Biochemist: The target is a DUF2170 family protein from Oceanospirillales, possibly just one domain of it: MESFNELTLFIAEAEFNGHTFNCLPFDGEQEVLQVLVSDLDEIPVYVTVTEEQILCIGYLFNESEIREEQRPQLHEQMLEANVAMPLSSFAKIGNQYAVYGALSRTSKPENILREIVVLAQNARDALEALEEYLA

The starting binder is a nanobody, numbered sequentially along its chain: QVQLVESGGGLVQAGGTLKLSCAASGSISRVLSMAWYRQAPGKQRELVASIFRGGTEFYADSVKGRFTISKDNAENTLYLRMNSLKPEDTAVYYCKASLYRDGSFEDYWGQGTQVTVSS

In silico complex, binder last:
Amino acid sequence: MESFNELTLFIAEAEFNGHTFNCLPFDGEQEVLQVLVSDLDEIPVYVTVTEEQILCIGYLFNESEIREEQRPQLHEQMLEANVAMPLSSFAKIGNQYAVYGALSRTSKPENILREIVVLAQNARDALEALEEYLA
Amino acid sequence: QVQLVESGGGLVQAGGTLKLSCAASGSISRVLSMAWYRQAPGKQRELVASIFRGGTEFYADSVKGRFTISKDNAENTLYLRMNSLKPEDTAVYYCKASLYRDGSFEDYWGQGTQVTVSS
Repeated sequence: MESFNELTLFIAEAEFNGHTFNCLPFDGEQEVLQVLVSDLDEIPVYVTVTEEQILCIGYLFNESEIREEQRPQLHEQMLEANVAMPLSSFAKIGNQYAVYGALSRTSKPENILREIVVLAQNARDALEALEEYLA
Repeated sequence: QVQLVESGGGLVQAGGTLKLSCAASGSISRVLSMAWYRQAPGKQRELVASIFRGGTEFYADSVKGRFTISKDNAENTLYLRMNSLKPEDTAVYYCKASLYRDGSFEDYWGQGTQVTVSS
């Protein structure tokens, strides 16, 4: 995809593995597309295009929501899980924990849809796996 | 064991305002999102607006700038303020809550409230 607008129209009209997508673009210092994947729409996927890459982000919880005494164990589990998690990794962005994925700007359109869907599923799976660390 | 009850629907003149409420009761744990959907006669149910964990919001293109979703966490109540209503906003409006509980994701729906916008 060559531009944010082309990406937006492509995702909004797409179907991938039985999923459809509801999209809301918004402006700011960087253009961001909020994407709701059908049947996985509890956690939105944020998609942005930078000079080098397409980024996909699914926010999980704020650091204020964790059991503070278990913070080291949470971080260890996230680092270990990154090895096995398909197409996404855990990240901390400011005070938010997230699943995060990055694609080349030249990625095939199908792979962009796959990244979004897999990341949405990973975010759901992460909430299940990490529930014990939340207050 | 979670119940959602919508209220605030009714008949309103085009250009008018309504505020819908959705009261949630029962065992609530780890609410991921709450949303408003609507279904007009002869059409499929469509997403109108969502509010997510952390407070970010989604709006369908057809309502962006006119409708505002909000949530009162102390009251477990979801709101939809609808301004500048149009006849095409006429529909039954449904509240949805998506929860994470006991290791599984659960969706709950209200029974709906009618909104009718006259020209």

Where do they meet?

Structural biologist: The structures and binding changes here all come from computation, not from lab measurements. The nanobody's CDR2 lies against target strands carrying L24, L36 and Y46. CDR3 reaches a target helix bearing R124, L127, E128 and E131, and CDR1 touches the target's C-terminus. An acidic target loop, with D41 and E42, meets all of CDR1, CDR3 and the framework.

Biochemist: Take F58V. In CDR2, F58 rests on the target's N22, C23, L24 and L36. Is this design predicted to bind less or more avidly than the starting one?

Structural biologist: Less avidly, and no reliable pose emerges. Valine is probably too short to cover the strand surface that the ring spans. The starting design remains the parent.

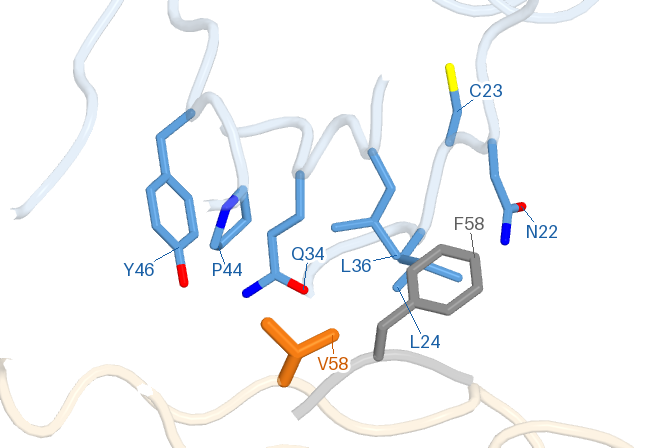
F58V near target N22, C23, L24 and L36, with the old side chain gray, the new one orange and target residues blue. Dashes in these pictures mark polar contacts in a single prediction; only those that persist from model to model count as bonds in the text.

Biochemist: F105, in CDR3, lies against the target's R124 and E128. Does F105T bring about stronger predicted binding?

Structural biologist: Yes, much stronger. T105 keeps the R124 contact and hydrogen-bonds to E128 through both side chain and backbone. The binder's R30 gains a salt bridge to target E131, though its T56 loses a hydrogen bond to target Y46. A small hydroxyl-bearing residue seems to suit this charged stretch of helix better than a phenyl ring. This design becomes the parent.

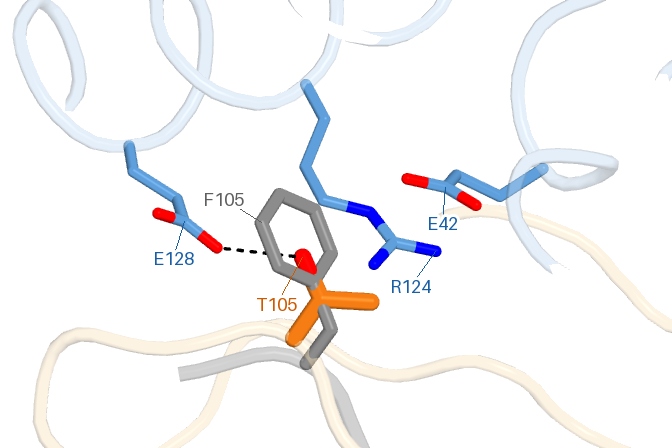
F105T with target E42, R124 and E128.

Biochemist: R53, in CDR2, forms a salt bridge with target E65 and a hydrogen bond to the backbone of target L60. Does R53E leave the modelled affinity intact?

Structural biologist: No, it drops sharply, and the complex can't be placed with confidence. Glutamate would face E65 with the same charge and cannot donate that hydrogen bond, which likely explains the loss.

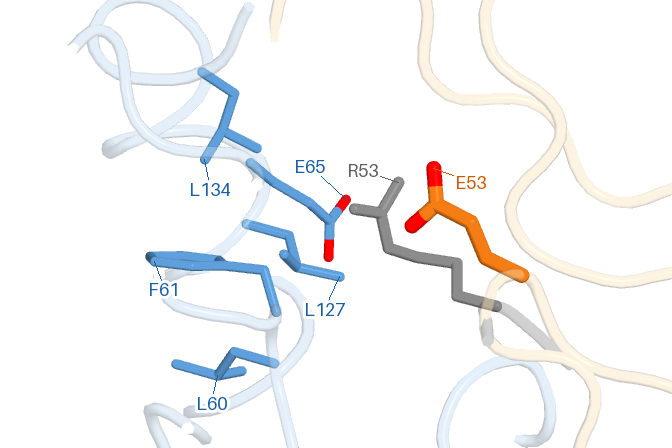
R53E laid onto the parent's pose, near target L60, F61 and E65.

Biochemist: S98, in CDR3, only grazes target E42. Should S98H bind less or more avidly than the parent?

Structural biologist: Far less avidly, by the prediction. H98 hydrogen-bonds to target D41 and leans on E42, while the binder's L32 loses its hold on E42. The larger ring may crowd the acidic loop, but the contacts alone don't explain so large a fall.

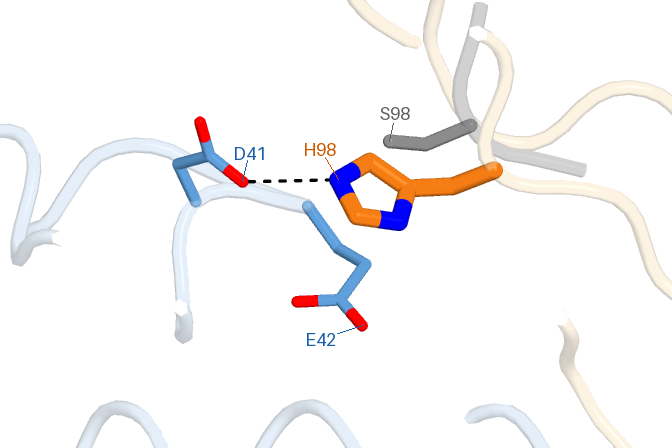
S98H beside target D41 and E42.

Biochemist: F52, in CDR2, sits against the target's L36, E42 and P44. Is F52H expected to strengthen binding?

Structural biologist: No, predicted binding weakens. H52 still touches L36 and P44 and adds hydrogen bonds to the backbone of D41 and E42. However, the binder's S33 loses contact with E42, and its D107 ends up near that like charge. The new bonds may not repay putting a polar ring on a greasy patch.

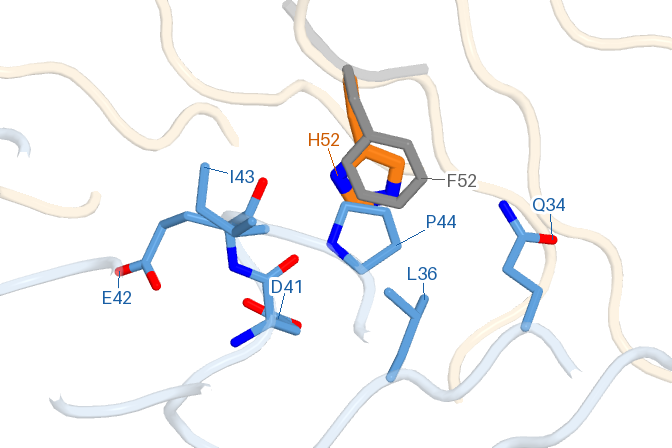
F52H among target L36, D41, E42 and P44.

Biochemist: Y100, in CDR3, lies along the target's E128 and E131. Does computed affinity survive Y100K?

Structural biologist: No, it falls steeply, with no trustworthy pose. Lysine looks like a natural partner for glutamates, so I infer that this position needs something other than an opposite charge, perhaps a firmer nonpolar surface.

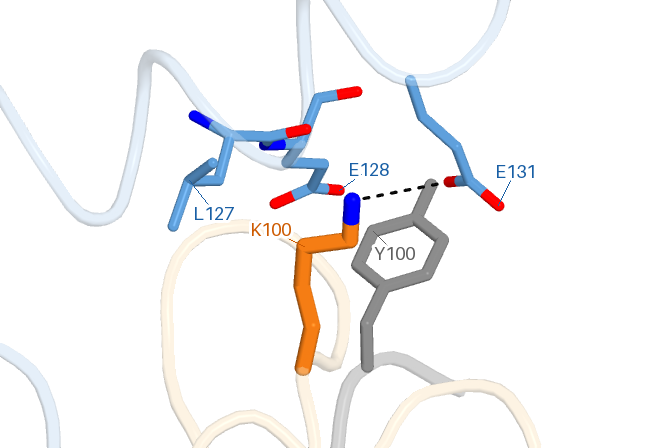
Y100K near target L127, E128 and E131.

Biochemist: The parent's T105 touches target R124 and hydrogen-bonds to E128. Is T105N predicted to bind less or more avidly?

Structural biologist: Much less avidly. N105 bonds instead to R124 and the backbone of target D39, and the binder's Y100 moves toward target R124 and D125. The binder also loses its R30 contacts with the target's C-terminus and its L47 contact with target N22. The pose appears to shift, suggesting that polarity alone cannot replace threonine's fit with E128.

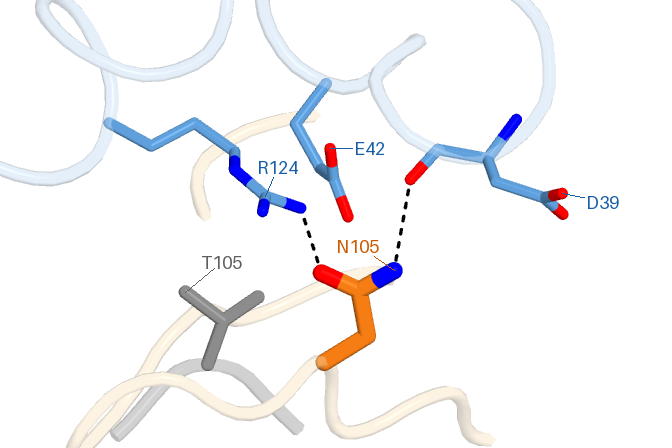
T105N with target D39, E42 and R124, the old binder laid onto the new pose.

Biochemist: G103, in CDR3, just brushes target E128. Does G103Y give tighter binding in the prediction?

Structural biologist: No, much weaker, and the placement is uncertain. There may be no room for a ring beside the helix, or the loop may need glycine's backbone freedom.

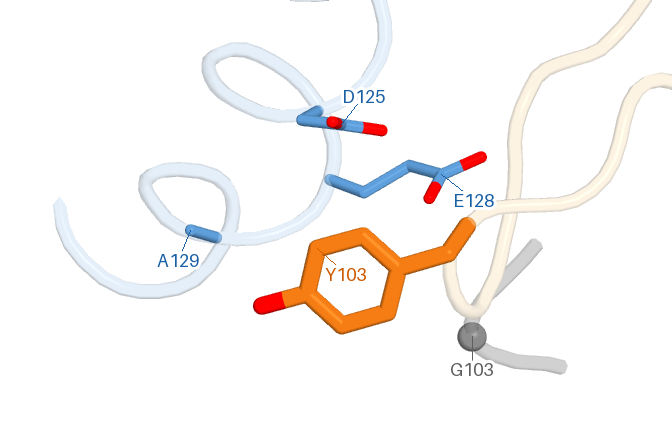
G103Y laid onto the parent's pose, near target D125, E128 and A129.

Biochemist: Back to Y100, against target E128 and E131. Does Y100P preserve the predicted affinity?

Structural biologist: No, it drops heavily, and no dependable complex appears. Proline offers little reach and constrains the backbone, and either could disturb how CDR3 meets the helix.

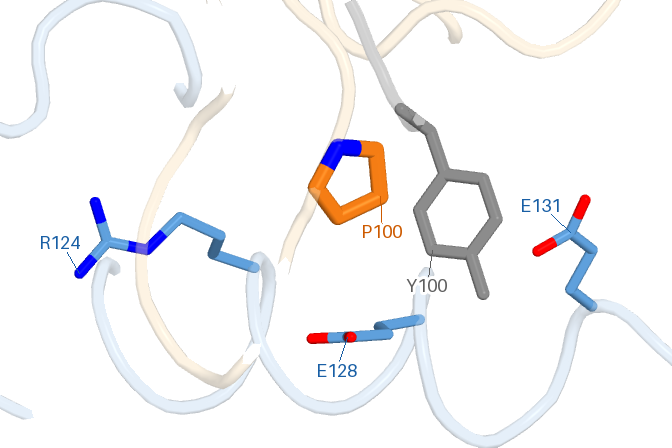
Y100P near target R124, E128 and E131.

Biochemist: What about F52L, replacing the ring that touches target L36, E42 and P44? Less or more avid in the model?

Structural biologist: Far less avid, without a convincing pose. Leucine is hydrophobic too, so the flat shape of phenylalanine probably matters as well as its greasiness.

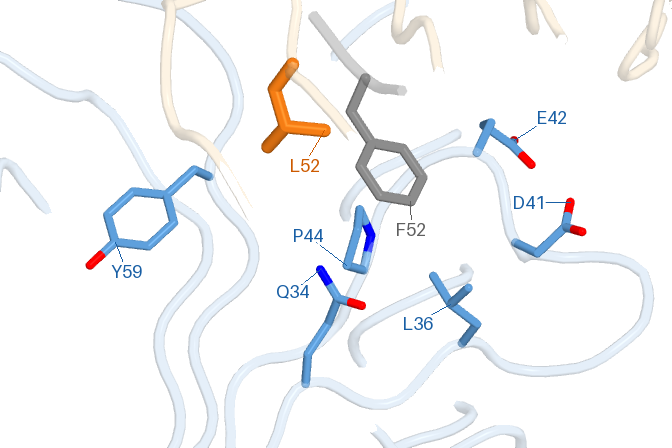
F52L near target L36, E42 and P44.

Biochemist: F52V puts a smaller, branched side chain at that same contact. Does it raise the predicted affinity?

Structural biologist: No, it lowers it greatly, and the binding mode is again unresolved. Valine would presumably leave a gap over the target's L36 and P44.

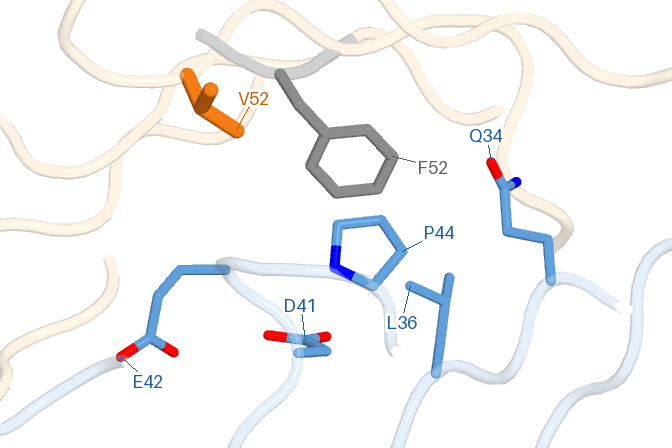
F52V near target L36, E42 and P44.

Biochemist: F52 also borders the target's acidic E42. Does F52R leave the expected affinity intact?

Structural biologist: No, the predicted loss is large, and no pose is credible. Any attraction to the acidic loop apparently cannot make up for the ring. Among these replacements only histidine keeps a defined pose, which fits a preference for a flat aromatic side chain.

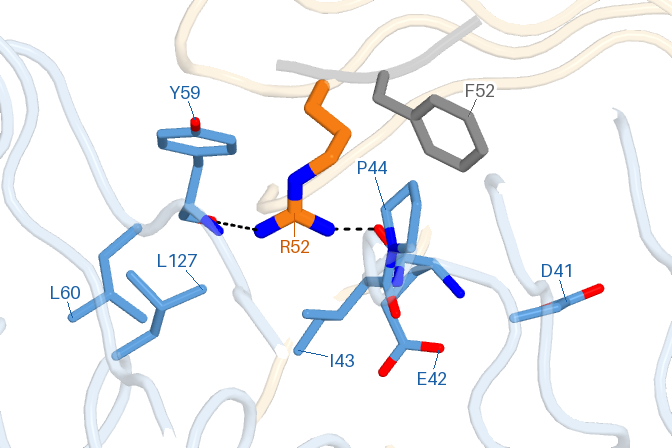
F52R near target D41, E42, I43 and P44.

Biochemist: Consider Y100I, again replacing the tyrosine on target E128 and E131. Is it computed to bind less or more avidly than the parent?

Structural biologist: Far more avidly. I100 keeps E131, gives up E128 and reaches the target's L127. The binder's S98 settles against target E42, although its R30 now approaches the like charge of target R67. A compact hydrophobic side chain seems to fit against L127 in a way that tyrosine, lysine and proline do not. This becomes the parent, carrying F105T+Y100I.

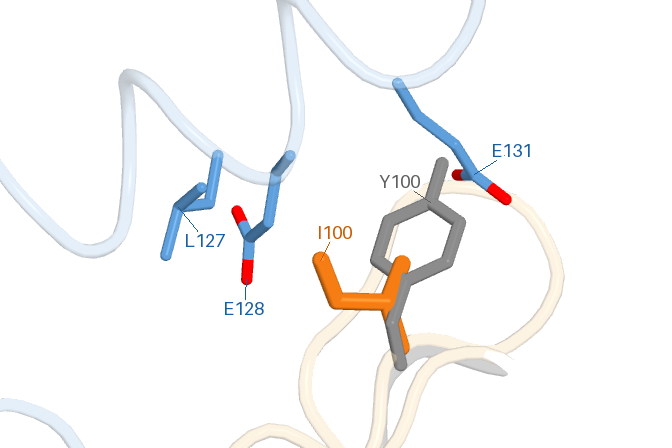
Y100I with target L127, E128 and E131.

Biochemist: With I100 on target L127 and E131, does I100W bring about stronger modelled binding?

Structural biologist: No, it is much weaker. W100 keeps both partners, adds target L134 and hydrogen-bonds to the backbone of L127. The binder's R30 moves away from target R67 but also stops resting on E131. The bulky ring may displace its neighbor, so a broader contact here need not mean a better fit.

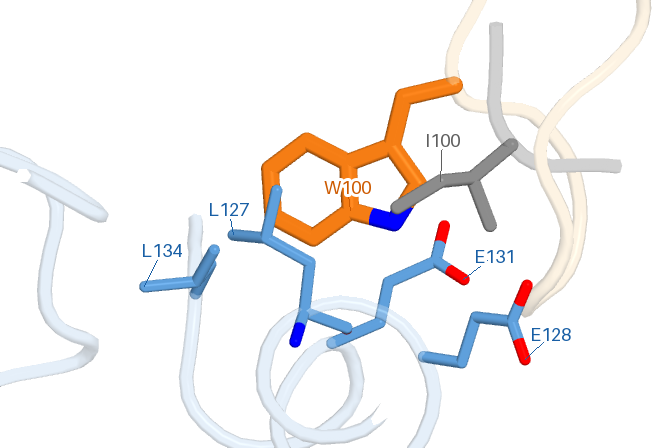
I100W with target L127, E128, E131 and L134.

Biochemist: In the current parent, T56 of CDR2 hydrogen-bonds to target Y46. Does T56M leave predicted affinity intact?

Structural biologist: Yes, it is about the same. M56 trades the hydrogen bond for nonpolar contact with the target's F26 and Y46, and the two seem roughly equivalent. With no clear gain, the parent keeps threonine.

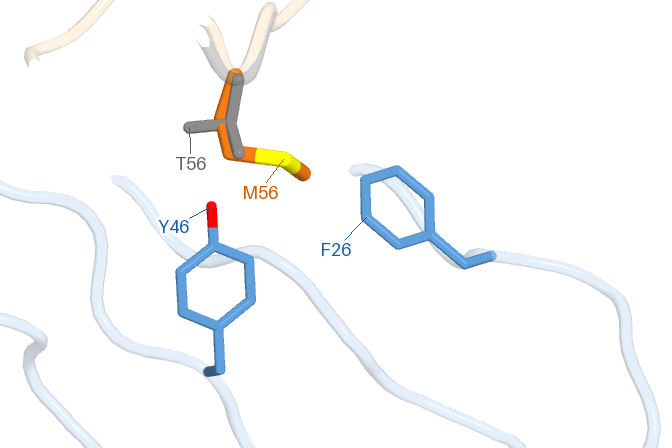
T56M beside target F26 and Y46.

Biochemist: F58 now covers the target's N22, C23, L24, Q34 and L36. Is F58Y predicted to bind less or more avidly?

Structural biologist: Much less avidly, and its position on the target is unreliable. The added hydroxyl may clash or be buried without a partner. Together with valine, this suggests a close fit for phenylalanine.

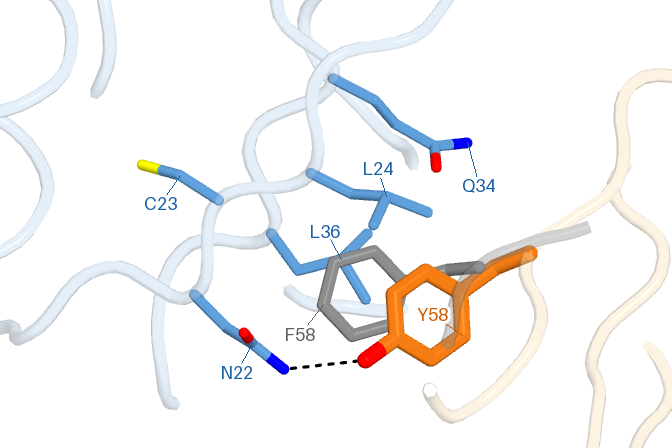
F58Y near target N22, C23, L24, Q34 and L36.

Biochemist: Which design comes out best overall?

Structural biologist: F105T+Y100I, which has a confidently modelled interface and is predicted to bind far better than the start. Its sequence is: QVQLVESGGGLVQAGGTLKLSCAASGSISRVLSMAWYRQAPGKQRELVASIFRGGTEFYADSVKGRFTISKDNAENTLYLRMNSLKPEDTAVYYCKASLIRDGSTEDYWGQGTQVTVSS

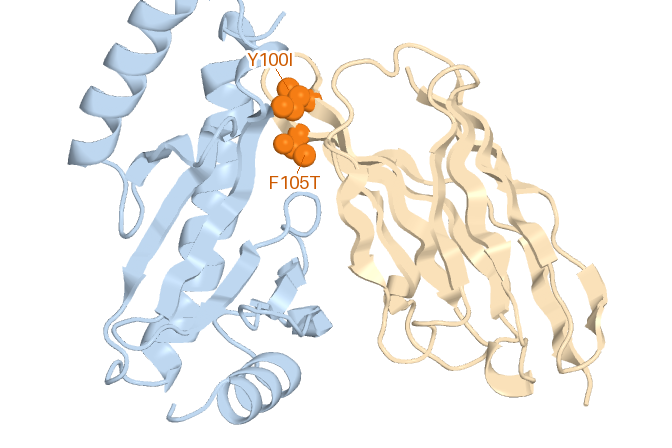
The whole final complex, with the target pale blue, the binder pale orange and the F105T and Y100I side chains as orange spheres.

Biochemist: So what does this target want from a binder?

Structural biologist: In CDR2, the predictions favor phenylalanine at 52 and 58, covering the target's L24, L36 and P44, and arginine at 53, facing target E65. Position 56 accepts either threonine or methionine. In CDR3, they favor a compact hydrophobic isoleucine at 100 against target L127, and threonine at 105 bonding to target E128. The binder's Y37 and K96 engage target D41, and its R30 pairs with target E131, though none of those is tested by mutation.

The predictions argue against replacing either phenylalanine, even conservatively, reversing the charge at 53, or adding bulky rings at 98 and 103. They also disfavor large aromatics or proline at 100, and phenylalanine or asparagine at 105. Although the site is acidic, positive charge at 52 or 100 fares poorly, and at those positions a well-shaped nonpolar side chain appears to matter more.